# Minibinder mutations against a Galdieria YqgF/RNase H-like protein

The target is a YqgF/RNase H-like domain-containing protein from Galdieria.

Target sequence: MPEFLGPSQIEKLLTRAVVTETFLGVDVGSSCVGLAIAQHGSKMAFPLSWFKRRKPQEDAKVVHNVLISNRIDVCVFGYPLTLSGGEGENCRNVALFVKGLLQNGAFLDTKVHSCLFWDERFSTQMAKRVVLRTKENLRDLRDPSKDEMKKEVDKYSAAFLLQTVLDRFP

Starting binder: DLLEEAYDLLVESLNAFAKAYALSASADDDDDEKRRRIAKERRRLIDDAERRWDRWEDADERAERAQ

In silico complex, binder last:
């Protein structure tokens, strides 16, 4: 079972985590979860995938498979700080999602030793800028559907969040 | 700070749940008395984790109102 760490406890990772560990960034939305990865030996986060939320047991199985197949050592969960009334629900949403992962065995038999909660106040805004810039560079004239745009933003939000943690390591 | 208090309480609650669930993972034993003792201790740990969760919910609400 992993140890859960608040943002002020990142120092525990700095003294325990080696640069060779693999990190998973997790952006928990209301309907979708965005995933990003930083492979061992790399301090660069990449968008990995996303999945649509279903029942907690099904979601835990999806996360468990990701943790096993990518040999994840550390999870980073975005914990949105409340700057508006609507975003307070997002904090509870993340907390309930992680409790559901524990309750449904997502971490059993995995290498995950730590889960860090991290501030994501600006990660979504930056992810939107990256997604828009990426689509312009591809010169694709297709207008993305609302769902396609949301999925892309979720993956890059997870990558940006994870990158801000990796930037703390020497 | 109210936000730091909320983070600390959430982390305490989740670590308490993790402790309870780790105990269940070690409960693969044919001894019925040992299984009953482990199940009783797991329930006690879950009840404690639920109380810590309630404290987090109160702190989160206070932090939200202060924003």
């Amino acid at each position: 079972m992993p140890e859960f760490l608040g943002p002020s406890q990142i120092e525990k990772l700095l003294t325990r985590a080696v640069v060779t560990e693999t990190f998973l960034g997790v952006d928990v939305g209301s309907s979708c979860v965005g995933l990003a990865i930083a492979q061992h030996g790399s301090k660069m986060a990449f968008p990995l995938s996303w999945f649509k939320r279903r029942k907690p047991q099904e979601d835990a199985k999806v996360v468990h498979n990701v943790l096993i197949s990518n040999r994840i050592d550390v999870c980073v969960f975005g914990y949105p700080l409340t700057l508006s009334g609507g975003e307070g629900e997002n904090c509870r949403n993340v907390a309930l999602f992680v409790k559901g992962l524990l309750q449904n065995g997502a971490f059993l038999d995995t290498k995950v030793h730590s889960c860090l909660f991290w501030d994501e106040r600006f990660s979504t805004q930056m992810a939107k800028r990256v997604v828009l810039r990426t689509k312009e560079n591809l010169r694709d004239l297709r207008d993305p559907s609302k769902d396609e745009m949301k999925k892309e933003v979720d993956k890059y939000s997870a990558a940006f969040l994870l990158q801000t943690v990796l930037d703390r390591f020497p | 700070d109210l936000l730091e208090e909320a983070y600390d309480l959430l982390v305490e609650s989740l670590n308490a749940f993790a402790k309870a669930y780790a105990l269940s993972a070690s409960a693969d034993d044919d001894d019925d008395e040992k299984r009953r003792r482990i199940a009783k201790e797991r329930r006690r740990l879950i009840d404690d984790a639920e109380r810590r969760w309630d404290r987090w919910e109160d702190a989160d609400e206070r932090a939200e109102r202060a924003q």

All structures here are computer models, and binding effects are predicted from them rather than measured.

## The two binder helices

Round 1 changes binder Asp60, a helix 2 residue that only grazes target Tyr79, Cys91 and Arg92. Consider Asp60 to Tyr, which is predicted to leave binding alone. The ring rests against target Leu83, Cys91 and Arg92, for no evident gain. The starting binder remains the working design.

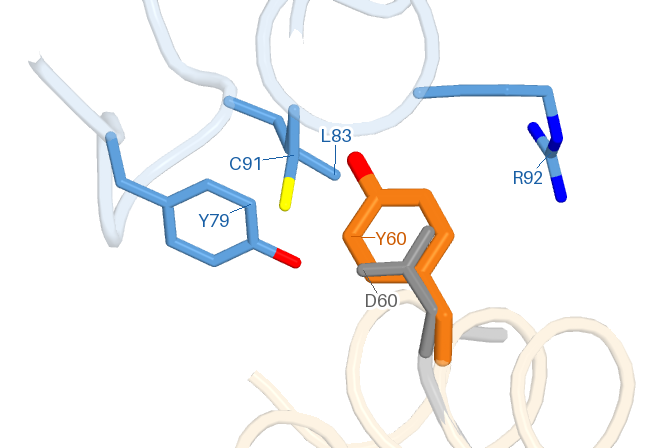
Asp60 to Tyr near target Tyr79, Leu83, Cys91 and Arg92, with the old side chain gray, the new one orange and target residues blue. Dashes in these pictures mark polar contacts in a single prediction; the text goes by what most predictions agree on, which may be fewer bonds.

Round 2 pairs Tyr7 to Lys with Leu14 to Ala in helix 1. Tyr7 contacts target Pro7, Tyr79 and Leu81 and hydrogen-bonds to the Tyr79 backbone, while Leu14 sits among target Phe4, Val98, Lys99, Leu102 and Phe117. For this pair, predicted binding is steady. Lys7 keeps only Pro7 and Tyr79, and Ala14 only Phe4. The contacts do not explain why so much loss is tolerated. Neither mutation is kept.

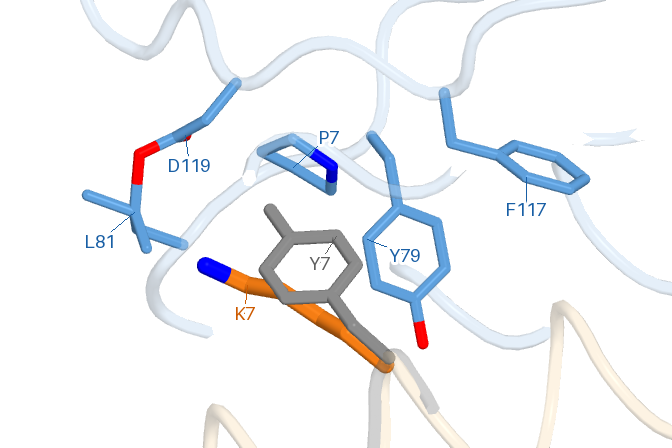
Tyr7 to Lys beside target Pro7, Tyr79, Leu81 and Phe117.

Round 3 combines Trp53 to Ile in helix 2 with Gln67 to Leu at the binder's C-terminus. Trp53 lies against target Ala95, Leu96 and Lys99, and Gln67 brushes target Leu83. The double substitution sharply reduces predicted affinity and is discarded. Ile53 has no stable target contact, and Leu67 only skims target Leu83 and Arg121. Ile is probably too short to replace the broad indole, though the two mutations are not tested apart.

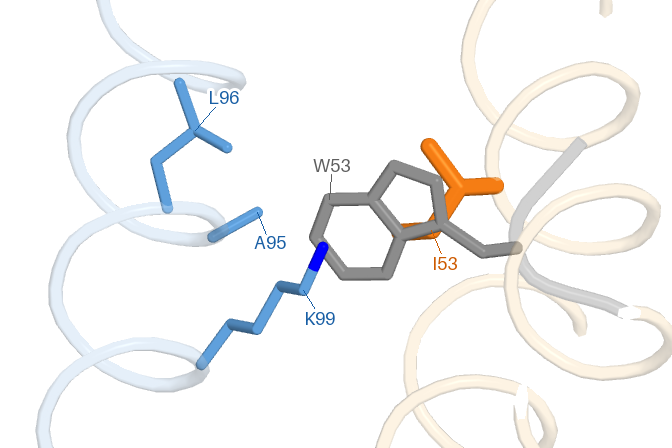
Trp53 to Ile opposite target Ala95, Leu96 and Lys99.

Round 4 tries Ala18 to Leu in helix 1, where Ala lightly touches target Met1, Pro2, Phe4 and Leu102. Judged against the working design, it confers greatly diminished binding in the model and is dropped. Leu18 presses on all four residues, while binder Ala22 loses target Met1. The larger side chain likely crowds the target's N-terminus.

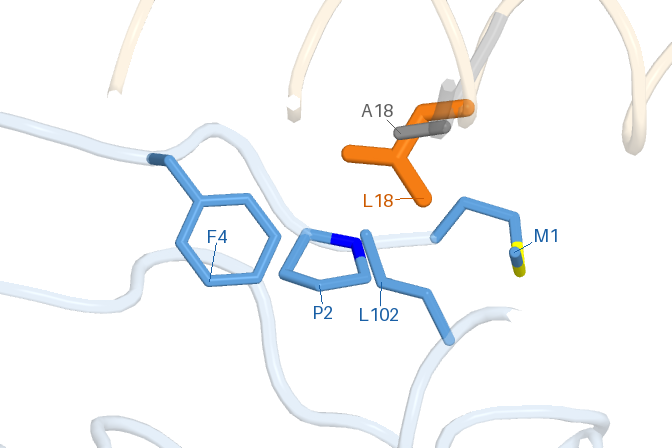
Ala18 to Leu among target Met1, Pro2, Phe4 and Leu102.

Round 5 makes Val11 to Leu, at a helix 1 position contacting target Phe4 and Leu5. Its status is predicted affinity retained. Leu11 also reaches target Gly6 and Phe117, but binder Leu10 loses Phe117 and binder Tyr7 loses its backbone hydrogen bond. The changes may cancel, and Val stays.

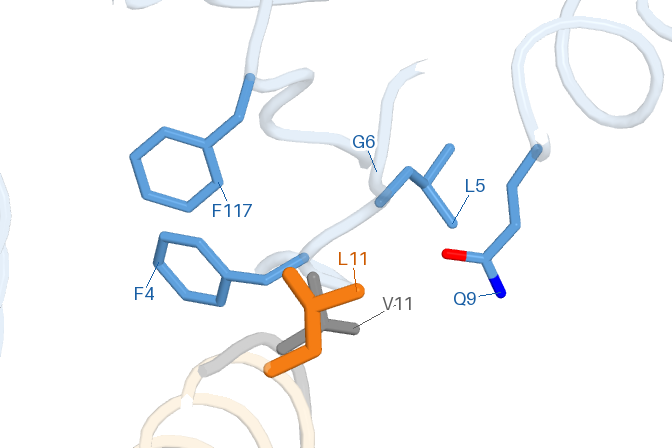
Val11 to Leu near target Phe4, Leu5, Gly6 and Phe117.

## Around the target's Leu83 loop and Arg92

Round 6 tests Leu3 to Gln at the start of helix 1, where Leu rests on target Leu81. The binder with Gln3 is expected to match the working design. Gln3 contacts target Leu83 instead, as does binder Gln67, so the position seems not to require a hydrophobic residue. The mutation is set aside.

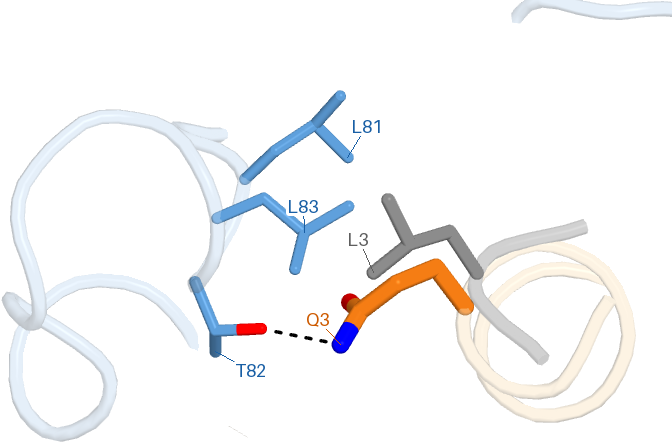
Leu3 to Gln beside target Leu81, Thr82 and Leu83.

Round 7 returns to binder Gln67 and its faint contact with target Leu83. Consider Gln67 to Ser, which tends to leave modelled binding unchanged. Ser67 merely grazes target Thr82, suggesting that this terminal residue contributes little. Gln stays.

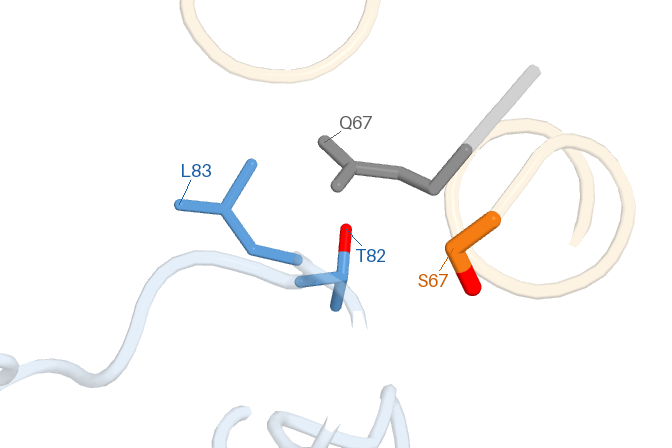
Gln67 to Ser near target Thr82 and Leu83.

Round 8 makes Glu64 to Asn, late in helix 2, where Glu skims target Gly88 and Glu89. For Asn64, computed binding is steady. It makes no lasting target contact, but there was probably little to lose. Glu stays.

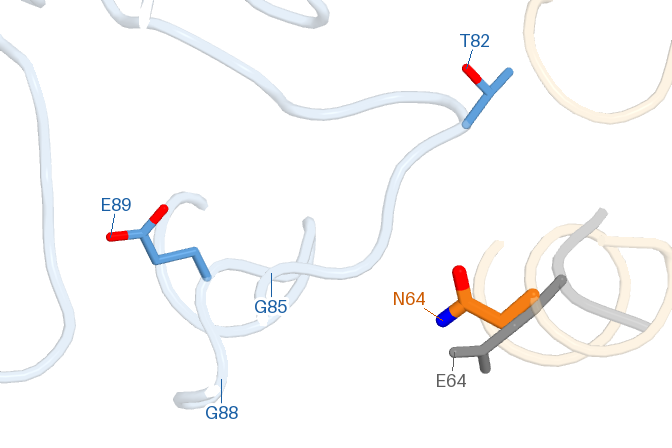
Glu64 to Asn near target Thr82, Gly85, Gly88 and Glu89.

Round 9 joins Ala22 to Gly in helix 1 with Asp60 to Met in helix 2. Ala22 rests on target Met1, and Asp60 grazes target Tyr79, Cys91 and Arg92. The double substitution enhances predicted affinity and becomes the working design.

Gly22 eases away from Met1, and Met60 settles against Cys91. Binder Glu64 gains a salt bridge with target Arg92 and binder Leu3 adds target Thr82 and Leu83, although binder Tyr7 loses target Pro7 and its backbone hydrogen bond. Flexible, nonpolar Met may suit Cys91 better than a carboxylate does, and Gly may relieve crowding, but neither can be credited alone.

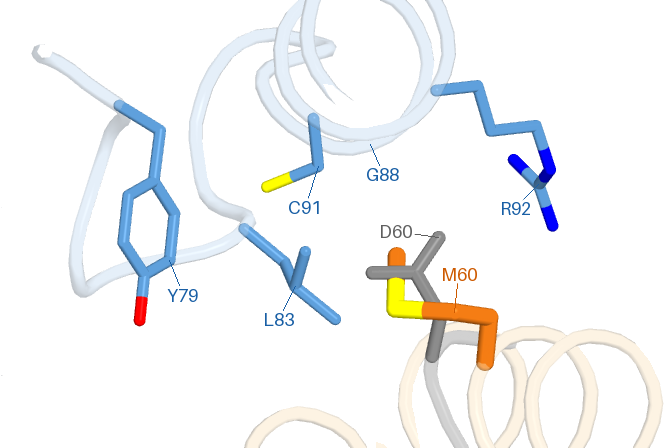
Asp60 to Met among target Tyr79, Leu83, Gly88, Cys91 and Arg92.

## The interface rim and the target's Lys99

Round 10 combines Ala18 to Phe with Gln67 to Phe. Ala18 lightly touches target Met1, Pro2, Phe4 and Leu102, and Gln67 now lies against target Leu83. Judged against the working design, the pair confers far weaker predicted binding and is rejected. Phe18 contacts only Met1 and Pro2, while Phe67 keeps Leu83. Given round 4, bulk at position 18 is the likelier cause.

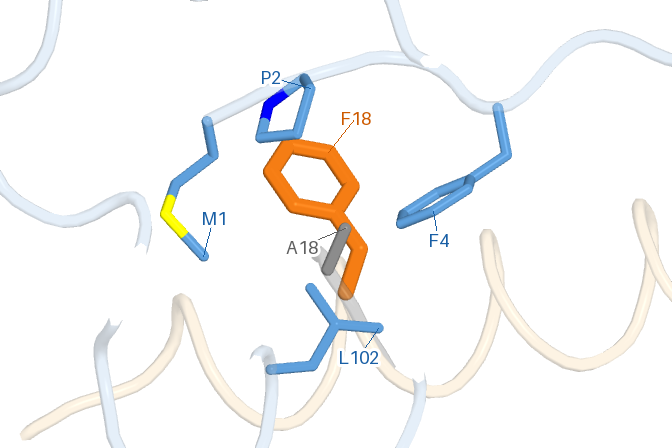
Ala18 to Phe beside target Met1, Pro2, Phe4 and Leu102.

Round 11 tries Phe17 to Tyr, whose helix 1 position lies against target Lys99. The status here is affinity retained, as modelled. The hydroxyl adds a hydrogen bond to Lys99, but binder Glu50 loses its salt bridge to that lysine, plausibly an even trade. Phe stays.

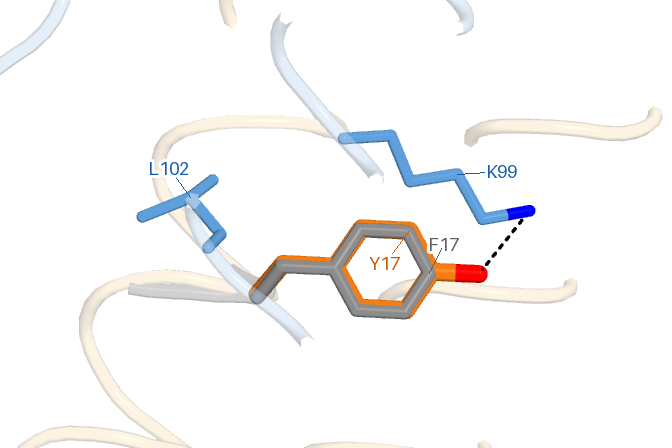
Phe17 to Tyr near target Lys99 and Leu102.

Round 12 makes Glu61 to Gln in helix 2, where Glu just brushes target Arg92. The binder with Gln61 is predicted to match the working design. The contact remains marginal, so this charge appears to matter little. The mutation is not kept.

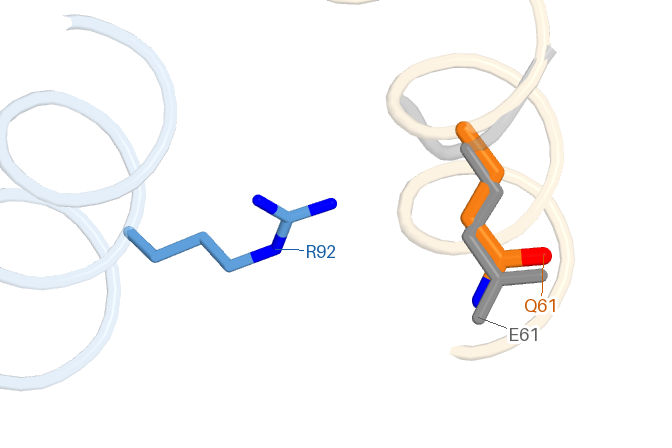
Glu61 to Gln near target Arg92.

Round 13 pairs Gly22 to Ala with Glu64 to Arg. Gly22 skims target Met1, and Glu64 forms its salt bridge with target Arg92. Consider this pair, which tends to worsen predicted binding. Ala22 regains Met1, while Arg64 loses the bridge and only grazes target Leu83. Repulsion from Arg92 is a plausible cause, and would fit the tolerance of uncharged Asn in round 8, but restoring Ala22 may also contribute. Both are dropped.

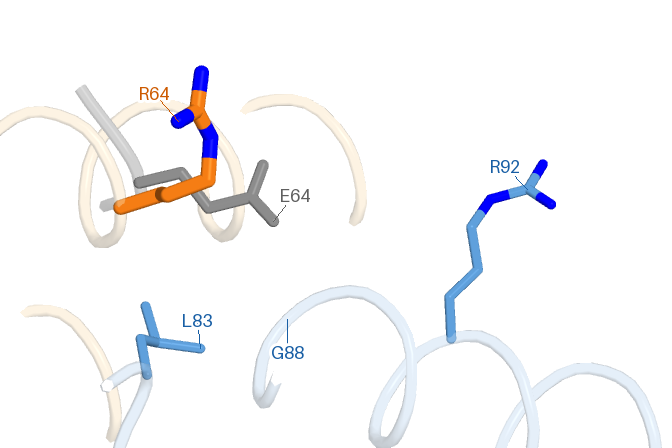
Glu64 to Arg near target Leu83, Gly88 and Arg92.

## The ends of helix 1

Round 14 tests Leu3 to Glu, with Leu now contacting target Leu81, Thr82 and Leu83. For Glu3, predicted binding is higher, and it enters the working design. It keeps Thr82 and Leu83 and hydrogen-bonds to the Leu83 backbone. Binder Tyr7 also gains target Gly6 and Pro7, and binder Met60 gains Leu83. A carboxylate accepts hydrogen bonds strongly and may secure this loop, whereas Gln made no such bond in the earlier design.

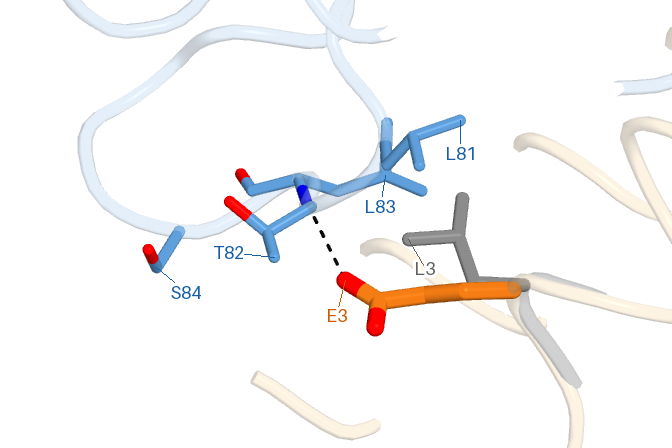
Leu3 to Glu along target Leu81, Thr82, Leu83 and Ser84.

Round 15 makes Ala25 to Gln in the loop after helix 1, where Ala has no consistent target contact. The substitution is neutral with respect to predicted affinity. Gln25 reaches target Leu108, a contact perhaps too peripheral to matter, and Ala stays.

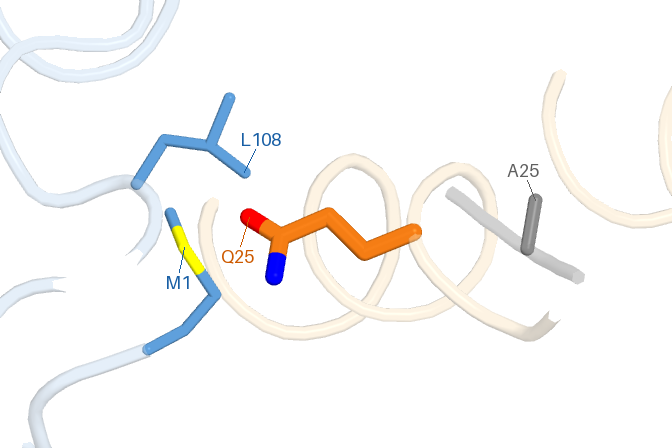
Ala25 to Gln near target Met1 and Leu108.

## The target's Cys91 patch and Lys99

Round 16 combines Val11 to Leu with Met60 to Tyr. Val11 contacts target Phe4 and Leu5, while Met60 now nestles among target Leu83, Gly88, Cys91 and Arg92. Judged against the working design, the pair confers diminished computed binding and is dropped. Leu11 adds target Phe117, but Tyr60 keeps only Leu83 and Arg92. Binder Glu57 replaces Glu64 as the salt-bridge partner of Arg92. Since Leu11 was neutral earlier, suspicion falls on Tyr60.

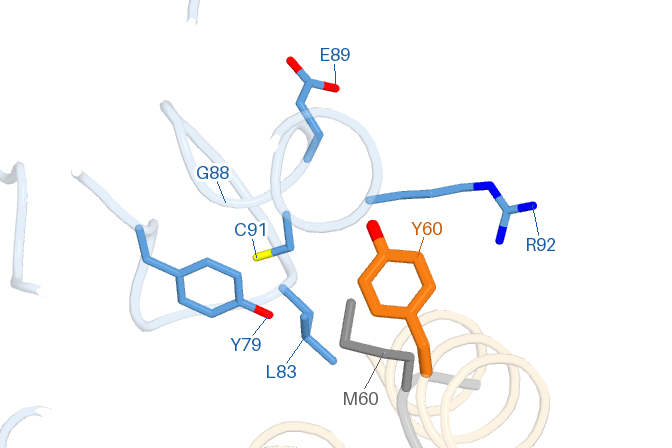
Met60 to Tyr among target Tyr79, Leu83, Gly88, Cys91 and Arg92.

Round 17 pairs Phe17 to Tyr with Met60 to Tyr. Phe17 lies on target Lys99, and Met60 has the same four partners. The status is predicted affinity diminished, and neither is kept. Tyr17 hydrogen-bonds to Lys99, and Tyr60 retains all four contacts and adds a hydrogen bond to the target Gly88 backbone. Yet binder Glu50 and Glu64 lose their salt bridges, with binder Glu57 again taking Arg92. The rigid ring at position 60 may fit less comfortably than Met, whatever it touches.

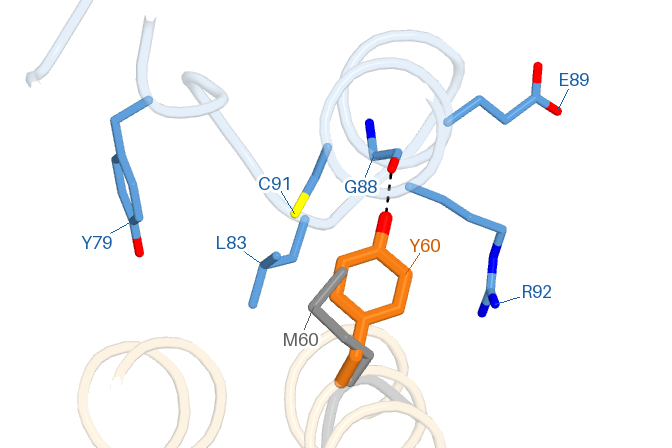
Met60 to Tyr beside target Leu83, Gly88, Glu89, Cys91 and Arg92.

Round 18 makes Phe17 to Tyr alone, again where Phe meets target Lys99. The binder with Tyr17 is expected to match the working design, so Phe stays. Tyr17 touches Lys99 without a hydrogen bond this time, and binder Glu50 again loses its bridge. This result points to Tyr60 as the cause of the decline in round 17.

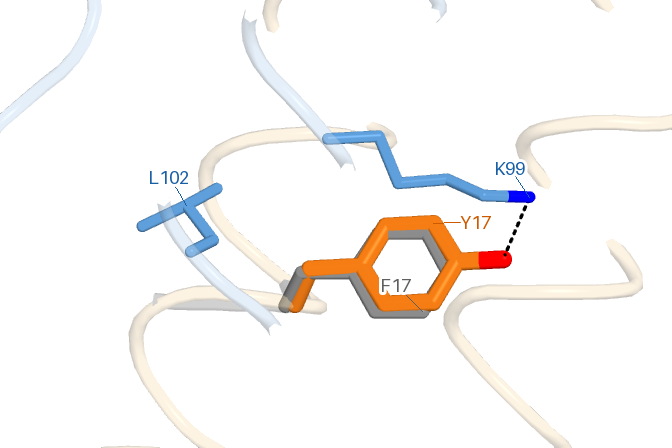
Phe17 to Tyr beside target Lys99 and Leu102.

## The resulting interface

The best design comes from round 14 and carries Leu3 to Glu, Ala22 to Gly and Asp60 to Met. Its interface is modelled with confidence, and it is predicted to bind better than the starting binder.

Final binder: DLEEEAYDLLVESLNAFAKAYGLSASADDDDDEKRRRIAKERRRLIDDAERRWDRWEDAMERAERAQ

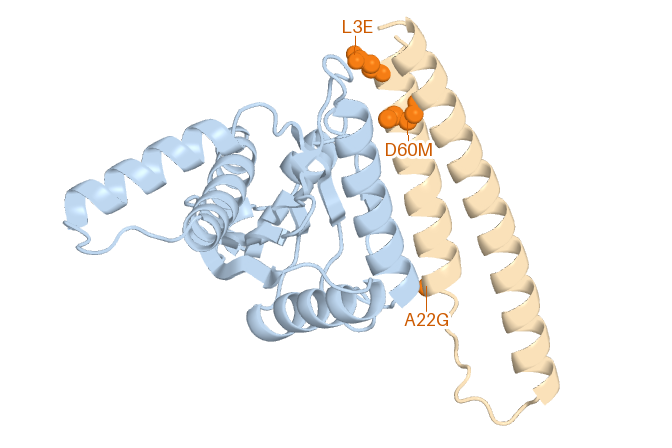
The final complex, with the target pale blue, the binder pale orange and side chains that differ from the start as orange spheres.

The predictions favor a largely nonpolar interface with acidic residues at its edges. On binder helix 1, Tyr7, Leu10, Val11 and Leu14 cover the target surface around Phe4, Tyr79 and Phe117, though positions 7, 11 and 14 tolerate the changes tried. Binder Asn15 hydrogen-bonds to the target Phe4 backbone, and position 17 accepts Phe or Tyr against target Lys99. On helix 2, the models favor keeping the large Trp53 ring over target Ala95, Leu96 and Lys99, and flexible Met60 beside target Cys91.

At the edges, they favor binder Glu3 at the target Leu83 backbone, and the best design pairs binder Glu50 and Glu64 with target Lys99 and Arg92. Binder position 18 should stay small. The predictions argue against bulk there, against Tyr in place of Met60 and, less certainly, against a positive charge at position 64.